Client: My target is a tail assembly chaperone from Bacillaceae, possibly just one domain of it: MAELIIDDKTYQAKATFKFEKLANERYSESGGQDIGGFMSIYLGLLQFDSLSLLAFWDCALQHYKKDRPSIDAIEDKLEELIEEDSEQPFKDVFGVLDDSGFFRKRVKDIWTELEKEEPEREEETPEQAKEREDQKKMIEFMKKRREELKEQTSTK

My starting binder is a nanobody, numbered sequentially along its chain: QVQLQESGGGLVQAGGSLRLSCAASGTSLLILEMGWYRQAPGKERELVASIDILLDADYADSVKGRFTISRDNAKNTVYLQMNSLKPEDTAVYYCAVEASDVLRRPGSEDYWGQGTQVTVSS

This is the structural model for those sequences.
């Protein structure tokens, strides 16, 4: 369970409809090929993207409604946490999405699509071959990162 | 958009060492490859060293054994440790990255730093 402590109040992250609604409203990628806000945040966490960590908490605390902390308070706290440890804040929150019963199908669909291998075309140009190899590298990296983020720390 | 912040250049005597750094920021794009190129006056820009996202490195023959490239994927930062520097290593060194959108299969974009001067005196 991921928690954020601001001004001696403890806030618990939850994977909810409110998370998904705000993610789609505020954090969807713009342009001609939009991706949903959940996917953008999920993939950003895998890349240790600090703006995605902020987006995660903005969305994960929506179930508090008007009692939630301000985005500025969340920013200040996350800056403090990241300065102390550049990786732990991402490890602390990843399971909220990756192990969520609510998001289970979306997570499964993401990995099913990412792990699809494009068949080698009969007459590939060198550029097409590079793109296919680059995609394989990206998928391998993302799989390794997911396992790193799922590793349990000491149970002390 | 990827933004690159270079540091670490300067003047050094032959046989000395320098460490270059380049941090990539400002995007959720995946940095597939990071590296260093150099250009001496009157010469073409040449690859010095590159390292991909899986940490596989490639070096120009002229620097093998003397230069070491490394990469911190959590910080999206590439480093070039330059040891046993020679006057012929004198050049402007440019950081370069290749970035791609994880969810878009086609293409990647190349981004270049402004360059930092490395001068090796005899």

Where does it sit?

Consultant: On a mostly helical surface, where the target's Met138 and Phe141 offer nonpolar contacts beside charged Asp134, Lys137 and Glu140, with another patch around Ile35, Met39 and Leu43. All structures and binding effects here are computed, not measured.

Client: The binder's Ile53, in CDR2, rests against the target's Phe141. With Ile53 to Ser, does the binder become less sticky?

Consultant: Yes, far less sticky, by prediction, and no reliable pose emerges. Small, polar serine probably cannot reproduce isoleucine's fit against the aromatic ring.

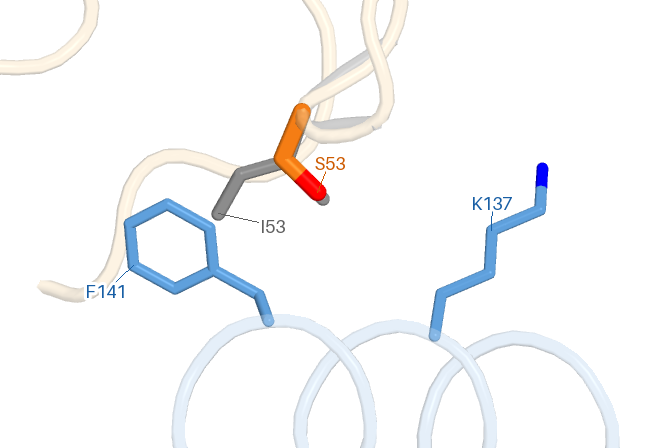
Ile53 to Ser is overlaid on the earlier pose near Lys137 and Phe141, with the old side chain gray, the new one orange and target residues blue. These views use one predicted model apiece and draw its polar contacts as dashes; some don't hold up in repeat predictions, and the text doesn't count them.

Client: In the binder's CDR1, Leu30 touches the target's Gln47, Met138 and Phe141, and Leu32 touches Asp134 and Met138. In CDR3, Arg105 pairs with the target's Glu113. What do Leu30 to Asp, Leu32 to Ile and Arg105 to Lys together do to binding?

Consultant: They weaken predicted binding and leave the pose uncertain. Putting aspartate's charge on a nonpolar patch is a plausible cause, but the substitutions aren't separated.

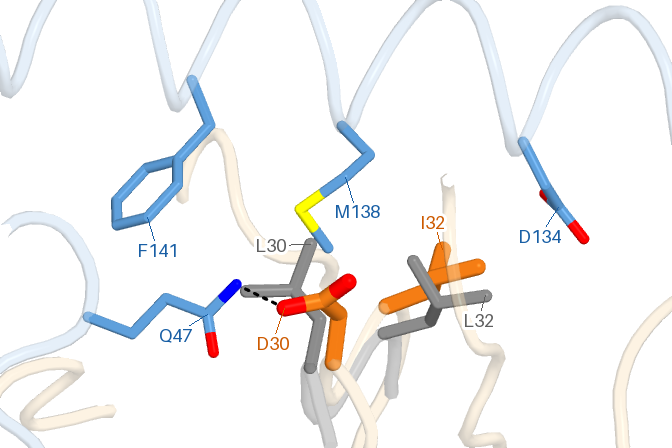
Leu30 to Asp and Leu32 to Ile are shown with the target's Gln47, Asp134, Met138 and Phe141.

Client: Ser28, in CDR1, makes a backbone hydrogen bond to the target's Gln47. In what direction, if any, would Ser28 to Arg move binding?

Consultant: Upward, in the predictions, making this the best design so far. Arg28 forms a salt bridge with the target's Glu29, hydrogen-bonds to Ser40 and lies against Gly44. Its reach and positive charge likely explain the gain, although the binder's Asp101 now also sits near the like-charged Glu29.

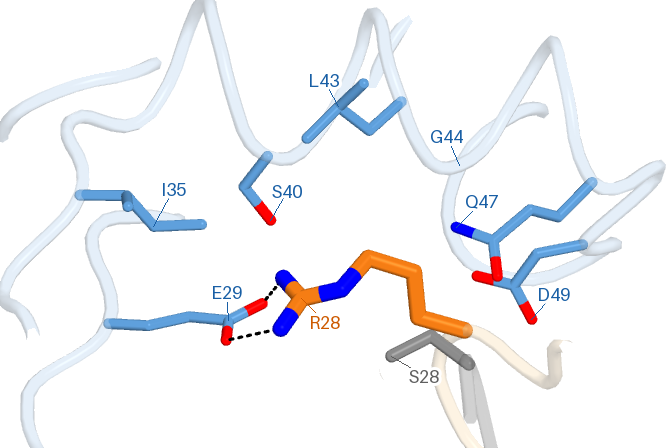
Ser28 to Arg is shown among target residues including Glu29, Ser40, Gly44 and Gln47.

Client: Keeping Arg28, consider Leu32 to Asn, Leu54 to Gln and Leu103 to Val. Leu32 meets the target's Asp134 and Met138; Leu54, in CDR2, meets Lys137 and Glu140; Leu103, in CDR3, meets Ile35, Met39 and Leu43. Would I regret ordering that?

Consultant: Probably; predicted binding gets much worse, with no dependable pose. Replacing leucines with polar amides may cost nonpolar packing, though I can't single out one substitution.

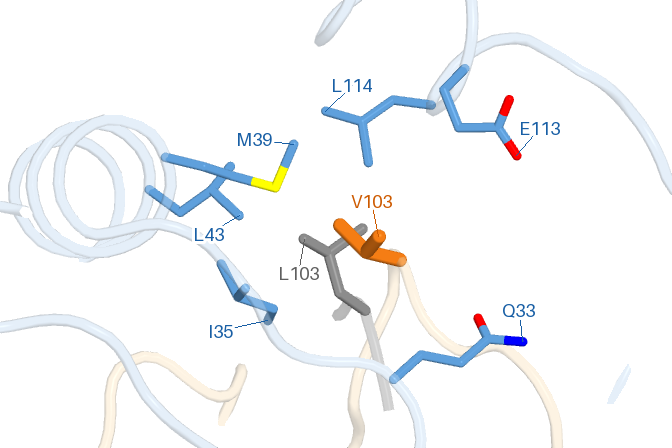
Leu103 to Val is shown with target residues including Ile35, Met39 and Leu43.

Client: Leu29, in CDR1, grazes the target's Gln47, while Ile53 covers Phe141 and Leu54 lies along Lys137 and Glu140. Does combining Leu29 to Val, Ile53 to Met and Leu54 to Met weaken or strengthen binding?

Consultant: It weakens computed binding, and the placement becomes unclear. All remain nonpolar, so shape may matter: flexible methionine might fit less snugly than a branched side chain.

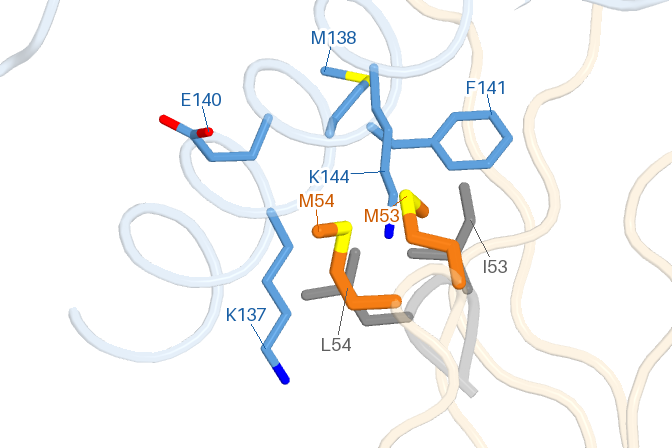
Ile53 to Met and Leu54 to Met are shown with target residues including Lys137, Glu140 and Phe141.

Client: Take Leu54 to Gln alone, at that same contact with Lys137 and Glu140. Claim: it binds better than the best design so far. Agree or disagree?

Consultant: Disagree; it is predicted to bind worse, without a settled pose. Charged neighbors don't necessarily call for a polar partner. Lysine and glutamate have nonpolar stems, which leucine's shape probably suits.

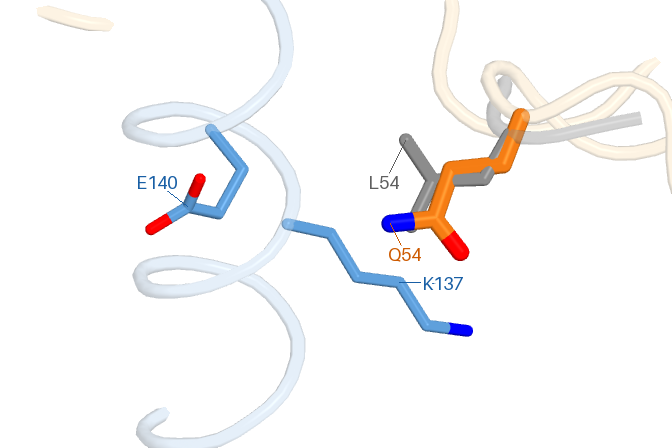
Leu54 to Gln is shown beside the target's Lys137 and Glu140.

Client: Leu32 contacts the target's Asp134 and Met138, and Ser100, in CDR3, just brushes Met138. With Leu32 to Ile and Ser100 to Gly, does the binder become less sticky?

Consultant: No, it is modelled as stickier and becomes the best design so far. Both positions keep their partners, while the binder's Val102 gains packing against the target's Ile139 and a backbone hydrogen bond to Gln135. Asp101 no longer crowds Glu29, though Leu30 loses a backbone hydrogen bond to Gln47. Glycine may let CDR3 settle differently, but credit belongs to the pair.

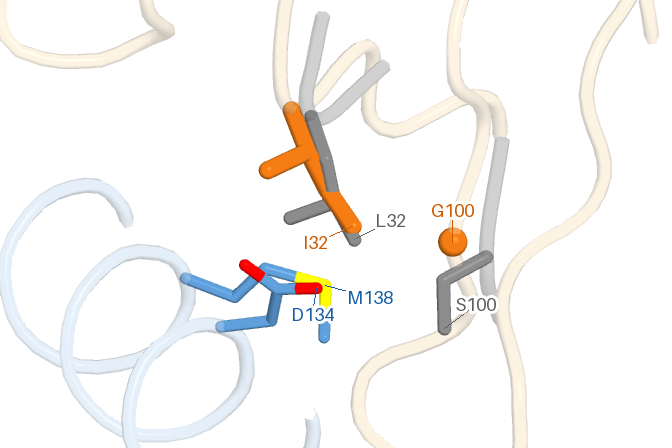
Leu32 to Ile and Ser100 to Gly are shown with the target's Asp134 and Met138.

Client: With those retained, Leu54 touches the target's Lys137, Glu140 and Phe141, Leu103 touches Ile35 and Leu43, and Arg104 has no lasting partner. What do Leu54 to Tyr, Leu103 to His and Arg104 to Lys do?

Consultant: They greatly weaken predicted binding, and no trustworthy pose remains. Bulkier, more polar rings may fit poorly where the leucines sat, though their individual effects are unknown.

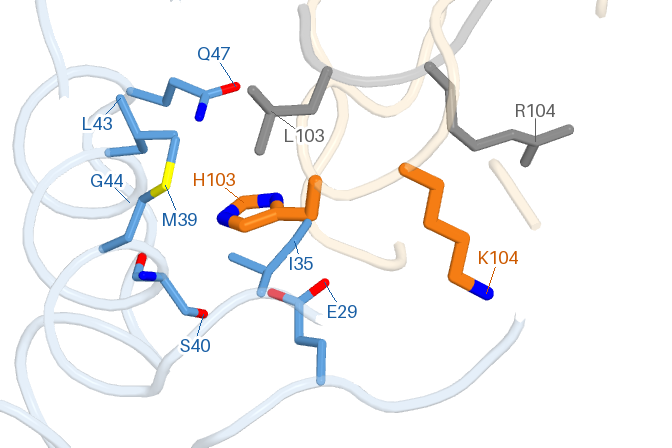
Leu103 to His and Arg104 to Lys are overlaid on the earlier pose near target residues including Ile35, Met39 and Leu43.

Client: Leu30 nestles against the target's Gln47, Met138, Phe141 and Met142. Ser108, in CDR3, skims Lys130 and Asp134. Which way, if any, would Leu30 to Met with Ser108 to Ala move binding?

Consultant: Neither way; predicted binding stays about level, so they aren't kept. Met30 preserves leucine's contacts, presumably because it is similarly nonpolar, and Ala108 still skims Asp134. The binder's Arg28 stops packing against Gln47, and Val102 against Ile139, without evident cost.

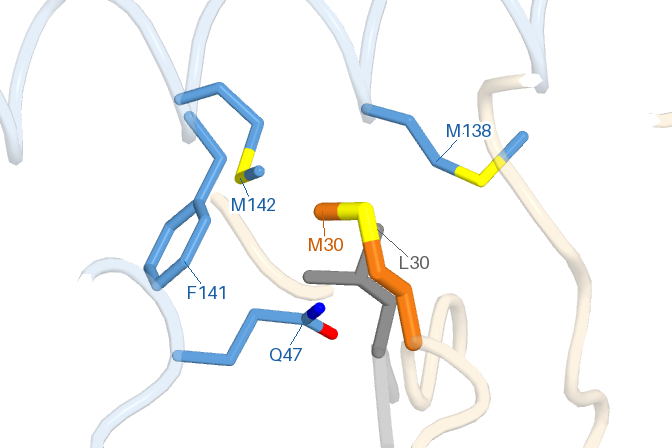
Leu30 to Met is shown with the target's Gln47, Met138, Phe141 and Met142.

Client: Suppose Leu30 to Met, on that same patch, comes with Leu29 to Asp, where leucine only grazes Gln47. Would I regret that order?

Consultant: Not really; expected binding is essentially unchanged. Met30 holds the patch and Asp29 has no steady partner, which probably explains why its charge is tolerated. Arg28 again loses Gln47, and the binder's framework residues Asp72 and Ala74 lose their proximity to the target's Glu87.

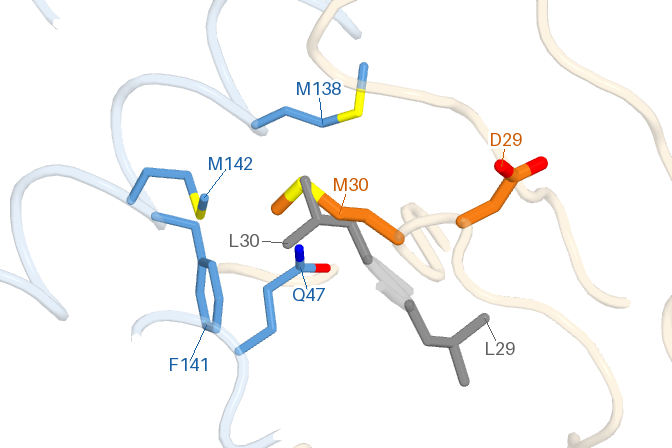
Leu29 to Asp and Leu30 to Met are shown near the target's Gln47, Met138, Phe141 and Met142.

Client: In the best design so far, Arg105 forms a salt bridge with the target's Glu118 and leans on Gln135, while Leu54 spans Lys137, Glu140 and Phe141. Does Leu54 to Asp with Arg105 to Asn weaken or strengthen binding?

Consultant: It weakens predicted binding sharply. Asp54 only brushes Lys137, Asn105 makes glancing contacts with Glu118, Glu131 and Gln135, and the binder's Val102 loses Ile139. Since glutamine alone hurt at position 54, I suspect the loss of leucine's packing.

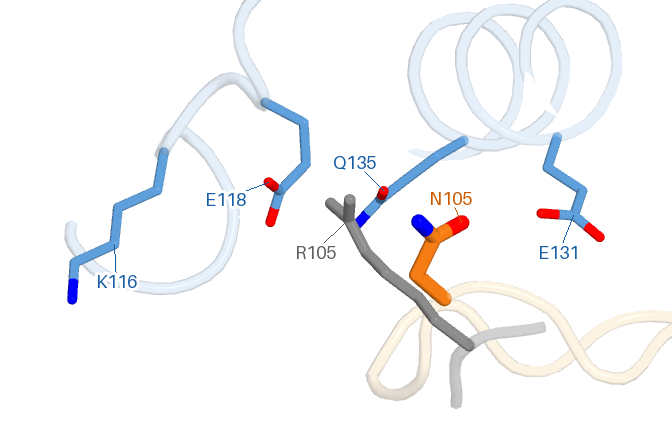
Arg105 to Asn is shown with the target's Lys116, Glu118, Glu131 and Gln135.

Client: Now Leu30 to Met by itself, against Gln47, Met138, Phe141 and Met142. Claim: it beats the best design so far. Agree or disagree?

Consultant: Disagree; the prediction is about equal. Methionine keeps those partners, and Arg28 again loses its Gln47 contact. This patch appears to accept either nonpolar side chain, so Leu30 stays.

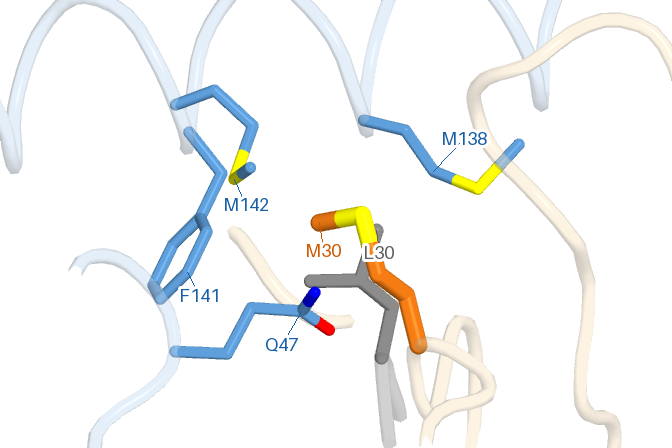
Leu30 to Met is shown alone against the target's Gln47, Met138, Phe141 and Met142.

Client: Arg105 to Glu reverses the charge of the residue touching the target's Glu118 and Gln135. Does the binder become less sticky?

Consultant: No, it is predicted to be about equally sticky, and the substitution isn't kept. Glu105 has no stable contact, while the binder's Arg104 gains a salt bridge with the target's Glu29. That may compensate, or Arg105's bridge may be worth little. This also points toward Asp54 as the earlier problem.

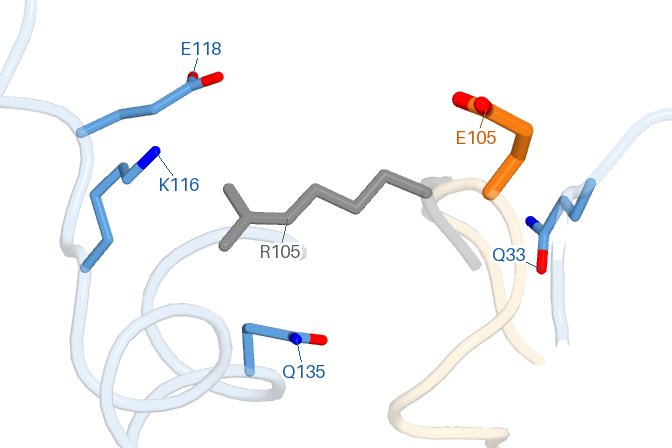
Arg105 to Glu is shown with the target's Gln33, Lys116, Glu118 and Gln135.

Client: Within CDR3, Leu103 contacts the target's Ile35 and Leu43, Pro106 grazes Glu131, and Gly107 has no regular partner. What do Leu103 to Val, Pro106 to Gly and Gly107 to Pro do?

Consultant: They strengthen predicted binding, giving a new best design so far. Val103 sits against Ile35 and Met39, Gly106 still grazes Glu131, and Pro107 packs against it. The binder's Arg105 gains a hydrogen bond to the target's Glu113 backbone, while Arg28 loses Gln47. Moving the rigid proline may reshape the loop favorably, but no substitution is isolated.

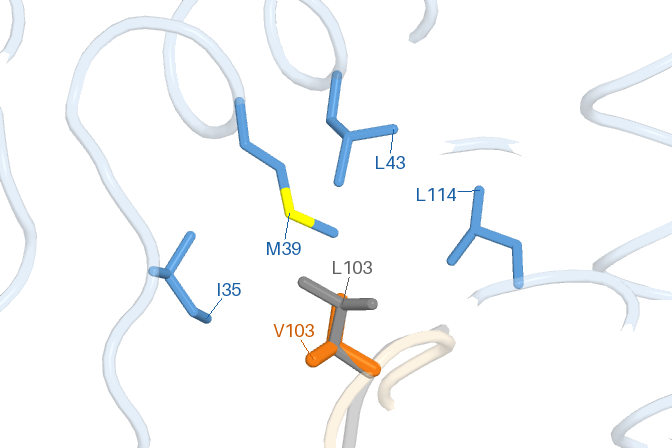
Leu103 to Val is shown with the target's Ile35, Met39, Leu43 and Leu114.

Client: In that design, Ile53 presses against the target's Lys137 and Phe141. In what direction, if any, would Ile53 to Trp move binding?

Consultant: Steeply downward, by prediction, with no credible pose. Tryptophan is probably too bulky. Together with serine's result, this suggests that isoleucine's size and shape matter.

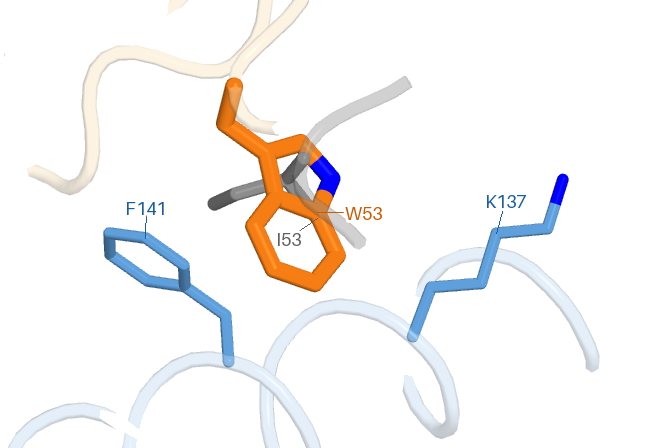
Ile53 to Trp is overlaid on the earlier pose beside the target's Lys137 and Phe141.

Client: Which design comes out best overall?

Consultant: The one carrying Arg28, Ile32, Gly100, Val103, Gly106 and Pro107. It is predicted to bind far better than the start, with moderate confidence in its interface: QVQLQESGGGLVQAGGSLRLSCAASGTRLLIIEMGWYRQAPGKERELVASIDILLDADYADSVKGRFTISRDNAKNTVYLQMNSLKPEDTAVYYCAVEAGDVVRRGPSEDYWGQGTQVTVSS

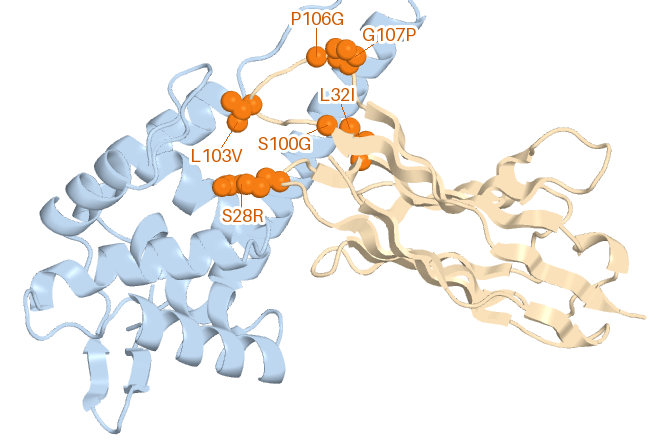
The final complex shows the target in pale blue, the binder in pale orange and side chains that differ from the start as orange spheres.

Client: So what does this target want from a binder?

Consultant: The predictions favor nonpolar side chains of the right shape around the target's Lys137, Met138 and Phe141: Ile53, Leu54, leucine or methionine at 30, and Ile32, which arrived alongside Gly100. At the edge, they favor long, positive Arg28 reaching the target's Glu29 and Ser40.

The favored CDR3 places Val102 against the target's Leu114, Met138 and Ile139, Val103 against Ile35 and Met39, and Pro107 against Glu131. The binder's Asp52 and Glu98 pair with the target's Lys137 and Lys130, though neither was varied. Positions 29, 105 and 108 look more forgiving.

The predictions argue against shrinking or enlarging Ile53, and against replacing Leu54, especially with something polar. Less certainly, since these came in combinations, they disfavor aspartate at 30, asparagine at 32 and histidine at 103.